The target is phosphoheptose isomerase from Chlorobium limicola.

Target sequence: MIPKCRCSAGGLADRTPYEEVVLDTMLYSARLKENVARQNSAVIVAMARLIASTFEDGGKLLLCGNGGSAADAQHLATELTIRYRSSVERPALPAIALNADTTALTAGANDLGYDVVFRRLAEAYGREGDVVLGLSTSGNSRSVFNVLQYARGHGMKTIALTGGDGGIIKDLADLSIVVPHSGSADRVQECHITIGHVIIDLVERLLGYSPSRK

Starting minibinder sequence: GKEAAQGALFEAILKADDEQQKVLFEYVDRLQDGGGDPEVIREVVAELQAFVDANPELSSPEVEEFFREFAAQ

A model of the two together, with the target as the first chain:
Amino acid sequence: MIPKCRCSAGGLADRTPYEEVVLDTMLYSARLKENVARQNSAVIVAMARLIASTFEDGGKLLLCGNGGSAADAQHLATELTIRYRSSVERPALPAIALNADTTALTAGANDLGYDVVFRRLAEAYGREGDVVLGLSTSGNSRSVFNVLQYARGHGMKTIALTGGDGGIIKDLADLSIVVPHSGSADRVQECHITIGHVIIDLVERLLGYSPSRK
Amino acid sequence: GKEAAQGALFEAILKADDEQQKVLFEYVDRLQDGGGDPEVIREVVAELQAFVDANPELSSPEVEEFFREFAAQ
């Protein structure tokens, strides 16, 4: 006689339609992250190694994106300049979100055209040996393409986080990831911020920073 | 198909100035919006051919081979 111990398997059989939306959405996002991790773990490590070596050589990371990807760029830049986790004490790491200066965005858009604003800012701030990380959920954002192309022509390495089929941007960057989700930015951006956090964790480890035992 | 046409667009875009890029990115957008529709691909490729003919600095061995292969369809 074998006892049945499966009492933890049932619990959500009678979900409301709205609860089904919650589960379907979040479980799809989890499966997408699993797929992205399995397909891209080596390239994520390569991105982190590139960024860590850039910091060791005295260079900096420039980030950019539009809309929610602009928020991601600022989010990740802040976690490098200030801190990622309170348990890890380290010096500031030099990261700049090119989309953070709203005056530059409005002046650049009004006077030069929006599609070249990030390129103009990389001209002002970028130096040989720096890295540019572009985020584009479609893979076809012209403003992101233009700064990545500029970077390659001026001695900077390039990283792209994309979505859909990767668009035109995936073939431009030195290292790129395509999150294979089309039709909306949201699921792609969930993967992009997750990848960004993993990269920061790896950069800290590669630079020899470890959690304190407090 | 769409991927080959996108590859040819990529090669032309690498050589384009800002004004030429505006045109070429409109082709990128039409291919994306068309979702692989063969009629959309044929229209974009025809316009790309005409645009490269008018702007020969956008050509390369890769772009020329794409046009030859596409025409052989």
């Amino acid at each position: 006689m074998i006892p049945k111990c499966r009492c933890s398997a049932g619990g959500l059989a009678d979900r409301t339609p709205y609860e089904e939306v919650v589960l379907d959405t979040m479980l799809y996002s989890a499966r997408l992250k699993e797929n992205v991790a399995r397909q891209n773990s080596a390239v994520i490590v390569a991105m982190a190694r590139l960024i860590a070596s850039t910091f060791e050589d005295g260079g900096k990371l420039l980030l950019c994106g539009n809309g929610g990807s602009a928020a991601d760029a600022q989010h990740l830049a802040t976690e490098l300049t200030i801190r990622y986790r309170s348990s890890v004490e380290r010096p500031a790491l030099p990261a700049i979100a090119l989309n953070a200066d709203t005056t530059a965005l409005t002046a650049g858009a009004n006077d030069l055209g929006y599609d070249v604003v990030f390129r103009r800012l990389a001209e002002a701030y970028g130096r040989e040996g720096d890295v540019v990380l572009g985020l584009s959920t479609s893979g076809n954002s012209r403003s992101v393409f233009n700064v990545l192309q500029y970077a390659r022509g001026h001695g900077m390495k390039t990283i792209a986080l994309t979505g859909g089929d990767g668009g035109i941007i995936k073939d431009l960057a030195d290292l790129s990831i395509v999150v294979p989700h089309s039709g909306s930015a949201d699921r792609v951006q969930e993967c992009h911020i997750t990848i960004g956090h993993v990269i920061i964790d790896l950069v800290e480890r590669l630079l020899g920073y470890s959690p304190s035992r407090k | 198909g769409k991927e080959a046409a996108q590859g040819a667009l990529f090669e032309a875009i690498l050589k384009a100035d800002d004004e030429q890029q505006k045109v070429l990115f409109e082709y990128v957008d039409r291919l994306q919006d068309g979702g692989g529709d063969p009629e959309v691909i044929r229209e974009v490729v025809a316009e790309l051919q005409a645009f490269v003919d008018a702007n020969p600095e956008l050509s390369s061995p890769e772009v020329e081979e794409f046009f030859r292969e596409f025409a052989a369809q």

All structures and outcomes here are computed rather than measured, with each substitution judged from a predicted interface.

What happens with K22W, which puts tryptophan in place of a lysine on the binder's second helix that rests against the target's Arg142? The design is a far poorer predicted binder than its parent, the starting sequence, and has no reliable placement on the target. The bulky ring may fit badly beside Arg142.

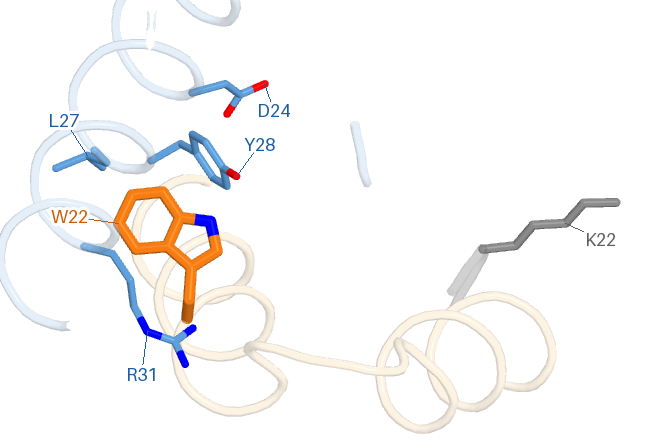
K22W near target Asp24, Leu27, Tyr28 and Arg31, with the parent overlaid on the new pose, the old side chain gray, the new one orange and target residues blue. Only one of the repeated predictions is pictured each time, with dashes for its possible hydrogen bonds; the text counts only contacts that most of the models share.

Binder Ile13, on the first helix, lies against target Phe145, so how does I13Y fare? Predicted binding is much poorer, and the pose becomes uncertain. Tyrosine is perhaps too large or too polar for this spot.

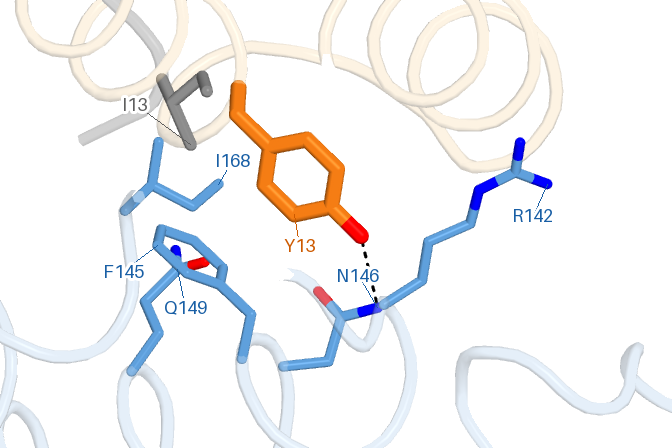
I13Y with target Arg142, Phe145, Asn146, Gln149 and Ile168.

What about F10I, L14T and Q21Y together? Binder Phe10 sits among target Phe145, Ile168, Asp171 and Leu172, binder Leu14 grazes Gln149 and Leu172, and binder Gln21 hydrogen-bonds to Arg142 and Asn146. The result is a poorer predicted binder. It docks differently, with Ile10 and Thr14 around target Ala42, and Tyr21 against target Arg49, Leu50 and Ser53. Together the changes probably weaken the fit to the original site.

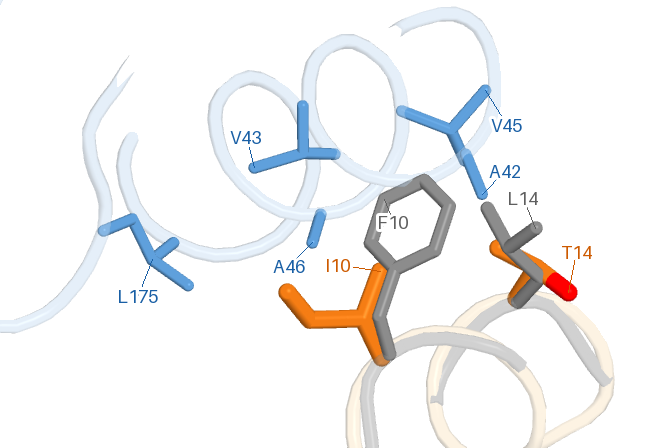
F10I and L14T near target Ala42, Val43, Val45 and Leu175, with the parent overlaid.

How does the binder respond to K2Y, F10N and F25R? Besides Phe10, these replace Lys2, which forms a salt bridge with target Asp165, and second-helix Phe25, which leans on target Arg142, Phe145 and Ile168. This design is a far poorer predicted binder, with no dependable pose. Polar groups facing a hydrophobic patch are a plausible cause, though the lost lysine could also matter.

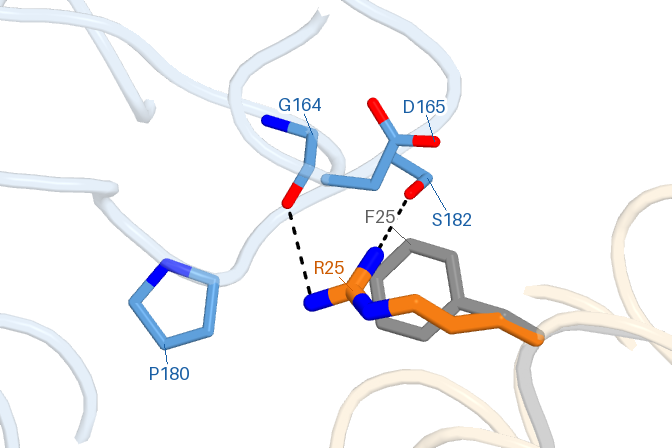
F25R near target Gly164, Asp165, Pro180 and Ser182, with the parent overlaid.

What if K22D, beside target Arg142, accompanies V28Q, which replaces a second-helix valine touching target Asn140 and Ile168? The pair makes a much poorer predicted binder whose position is unresolved. Aspartate might be expected to suit a nearby arginine, but losing the lysine's long chain or the valine's nonpolar surface may outweigh that.

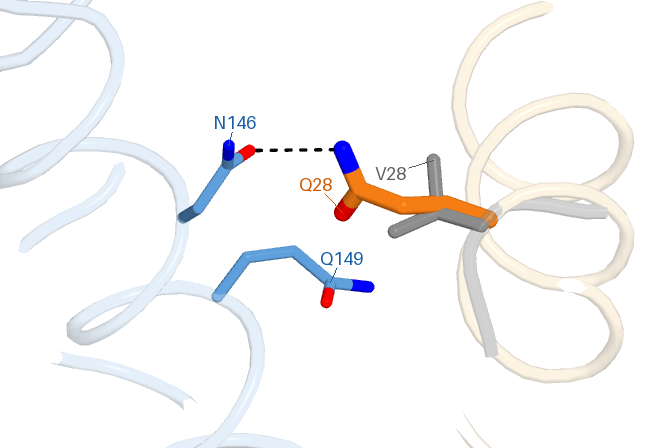
V28Q near target Asn146 and Gln149, with the parent overlaid.

Does L9M matter, given that Leu9 on the binder's first helix makes no consistent target contact? It does: predicted binding is far poorer, and no clear pose emerges. The contacts do not explain why.

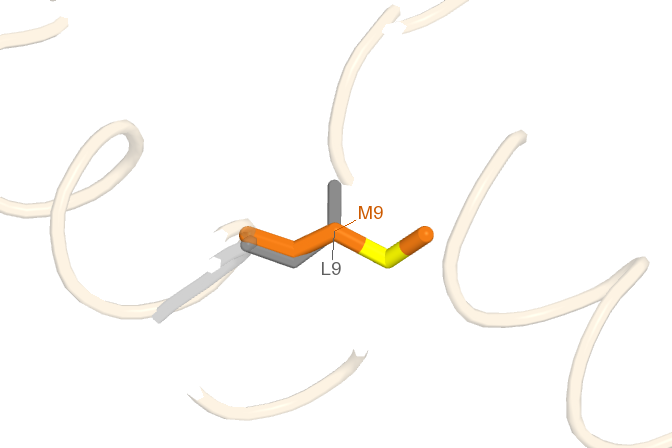
L9M with the parent overlaid and no target residue near enough to draw.

Second-helix Asp18 forms a salt bridge with target Arg119 and a backbone hydrogen bond with Arg142, so what does D18W do? It gives a far poorer predicted binder that cannot be placed reliably. Tryptophan has no negative charge to offer Arg119, which suggests that the bridge helps anchor the binder.

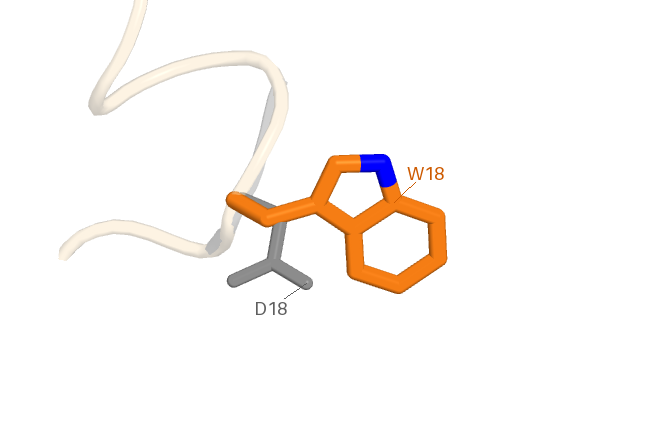
D18W with the parent overlaid and no target residue within drawing range.

What comes of combining Q21L with K22W, at the neighboring binder residues that hydrogen-bond to and rest on target Arg142, respectively? Again the design is a much poorer predicted binder with an uncertain pose. K22W did this alone, so little can be learned about Leu21 except that it brings no rescue.

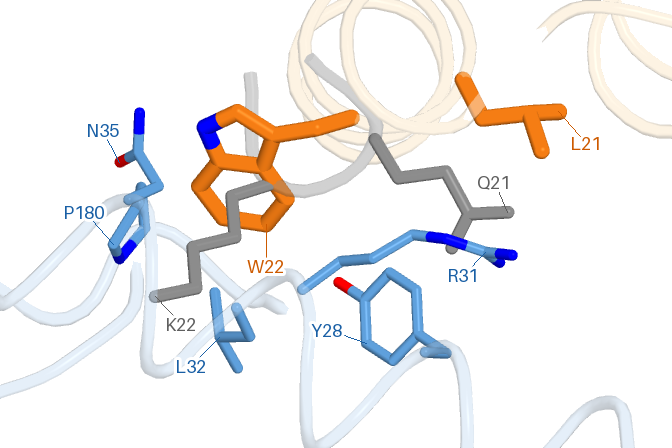
Q21L and K22W near target Tyr28, Arg31, Leu32 and Asn35, with the parent overlaid.

How do F10L, D29E and Q32E affect the parent, still the starting sequence? Binder Phe10 occupies the patch around target Phe145, while on the second helix Asp29 has no regular partner and Gln32 hydrogen-bonds to target Asn140. The design is a far better predicted binder and becomes the parent. Leu10 meets target Phe145 and Asp171, Glu29 remains unpartnered, and Glu32 only brushes target Ser138 and Asn140. Binder Gln6 gains a hydrogen bond to target Asp165, and Leu14 settles against target Gln149. The smaller leucine may let the first helix seat better, but no substitution can be credited alone.

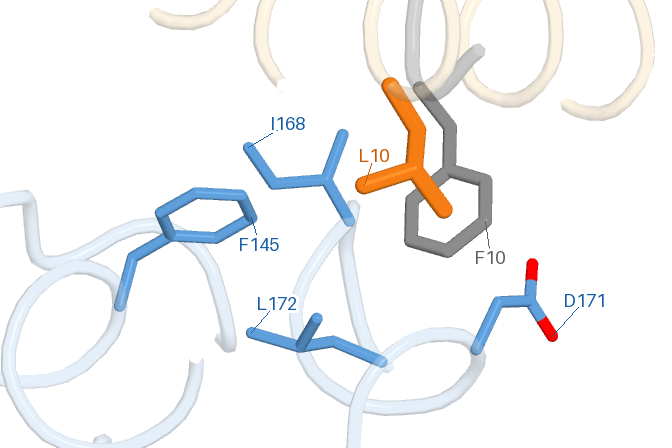
F10L with target Phe145, Ile168, Asp171 and Leu172.

What does I13L change, at the first-helix isoleucine touching target Phe145? It yields a better predicted binder and is carried forward. Leu13 keeps that contact, Leu10 reaches target Leu172, and Glu29 forms a salt bridge with target Arg142, which loses its hydrogen bonds to binder Asp18 and Gln21. Taken with the tyrosine result, this suggests that the position suits a medium aliphatic side chain, with leucine's branching fitting better than isoleucine's.

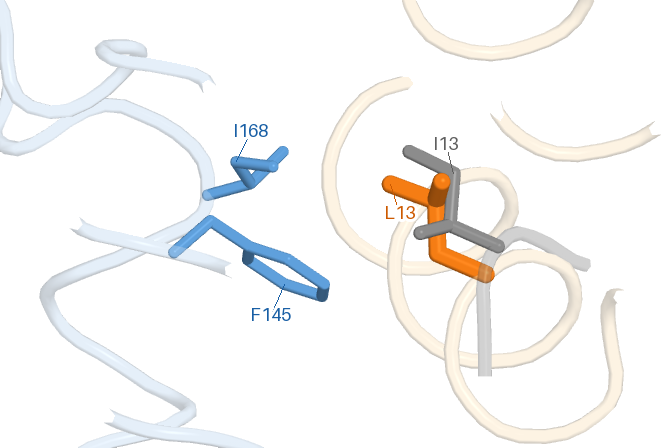
I13L with target Phe145 and Ile168.

Binder Leu10 now touches target Phe145, Asp171 and Leu172, and binder Phe25 touches Arg142, Phe145 and Asn146, so what follows from L10V with F25D? A far poorer predicted binder results, lacking a trustworthy pose. Both substitutions remove nonpolar surface from around Phe145, which is the likely reason.

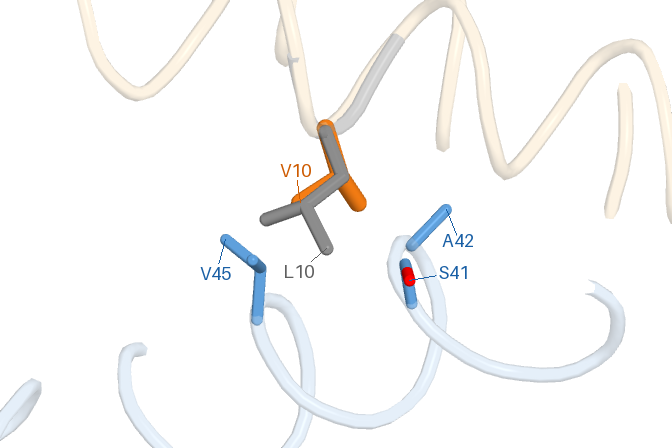
L10V near target Ser41, Ala42 and Val45, with the parent overlaid.

What is the effect of Q6K with Q21A? First-helix Gln6 hydrogen-bonds to target Asp165 and lies on Gly167, while binder Gln21 now hydrogen-bonds to target Asn146 and Gln149. This is a slightly better predicted binder, and both substitutions are kept. Lys6 forms a salt bridge with Asp165 and a hydrogen bond to the Gly167 backbone, whereas Ala21 makes no lasting contact. Binder Glu3 also pairs with target Lys170. The gain may be small because like charges approach too: Lys6 nears Lys170, and Glu3 nears target Asp165 and Asp171.

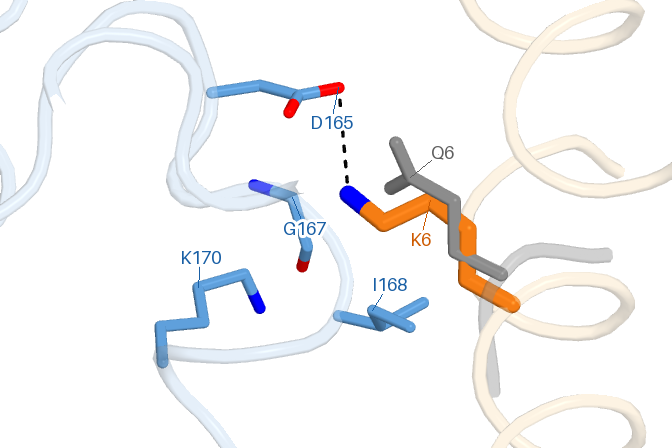
Q6K with target Asp165, Gly167, Ile168 and Lys170.

Lys22 and Glu26, on the binder's second helix, each just graze target Arg142 in this parent, so where do K22E and E26W lead? The design is a far poorer predicted binder, and its placement is in doubt. Such light contacts do not explain the drop, although every design that replaces Lys22 fares similarly.

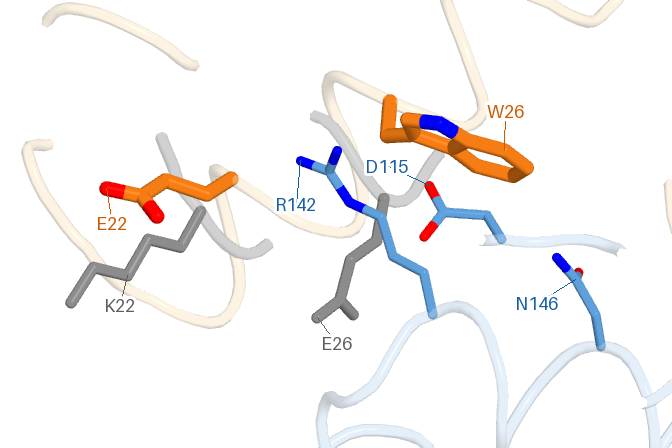
K22E and E26W near target Asp115, Arg142 and Asn146, with the parent overlaid.

How does F25W fare, enlarging the binder ring that lies against target Arg142, Phe145 and Asn146? It is a poorer predicted binder than the parent. Trp25 keeps Arg142 and Phe145 but trades Asn146 for Asn140, and binder Lys6 loses its hydrogen bond to target Gly167. The larger ring may nudge the binder out of position.

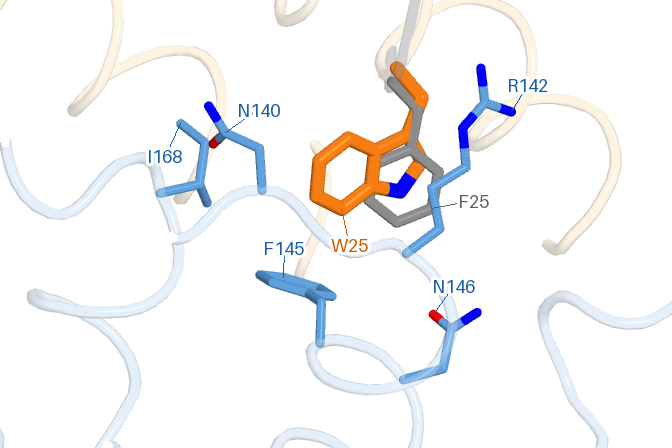
F25W with target Asn140, Arg142, Phe145, Asn146 and Ile168.

What do E29Y and E32N bring, when binder Glu29 forms a salt bridge with target Arg142 and binder Glu32 sits near the like charge of target Asp165? They make a much poorer predicted binder with no settled pose. Losing the bridge probably outweighs any relief from repulsion, though the two effects cannot be separated.

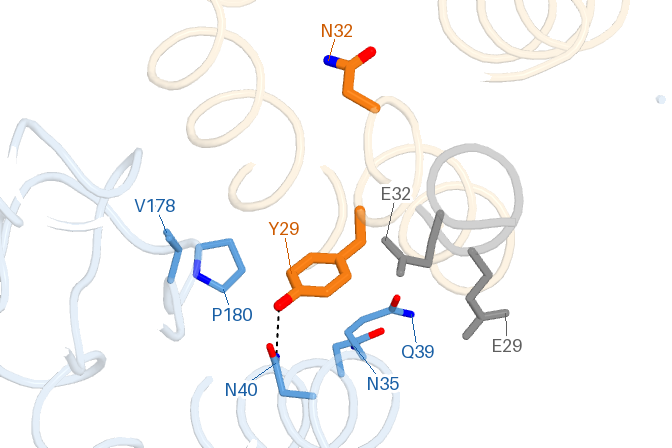
E29Y and E32N near target Asn35, Gln39, Asn40, Val178 and Pro180, with the parent overlaid.

The best design overall carries Q6K, F10L, I13L, Q21A, D29E and Q32E. It is a far better predicted binder than the starting sequence, and its interface is modelled with confidence.

Final sequence: GKEAAKGALLEALLKADDEQAKVLFEYVERLEDGGGDPEVIREVVAELQAFVDANPELSSPEVEEFFREFAAQ

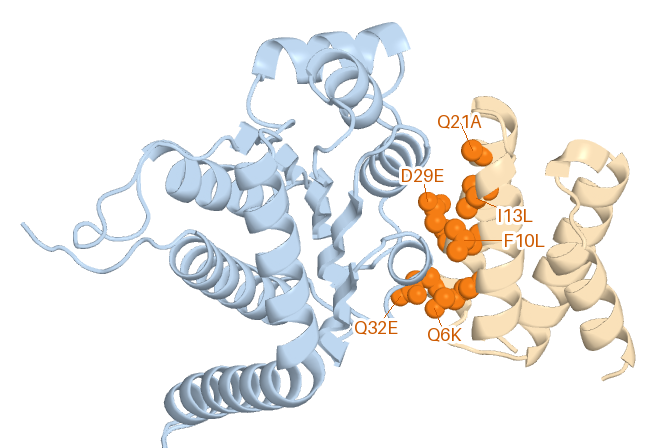
The final complex, with the target pale blue, the binder pale orange and the side chains that differ from the start as orange spheres.

The predictions favor a binder that covers the target's Phe145, Ile168 and Leu172 with nonpolar side chains of well-matched size: leucine at binder positions 10 and 13, phenylalanine at 25 and valine at 28, with Leu14 resting on target Gln149. Around that patch they favor complementary charges, with lysines at binder positions 2 and 6 for target Asp165, and acidic residues at 3, 18 and 29 for target Lys170, Arg119 and Arg142, respectively. They disfavor bulkier aromatic side chains at binder positions 13, 18, 22 and 25. Designs that put polar groups at 10, 25 or 28, or give up Glu29, also do badly, though each carries other substitutions too. Binder Leu9 and Lys22 appear best left alone, even though they make little or no contact with the target in the final design.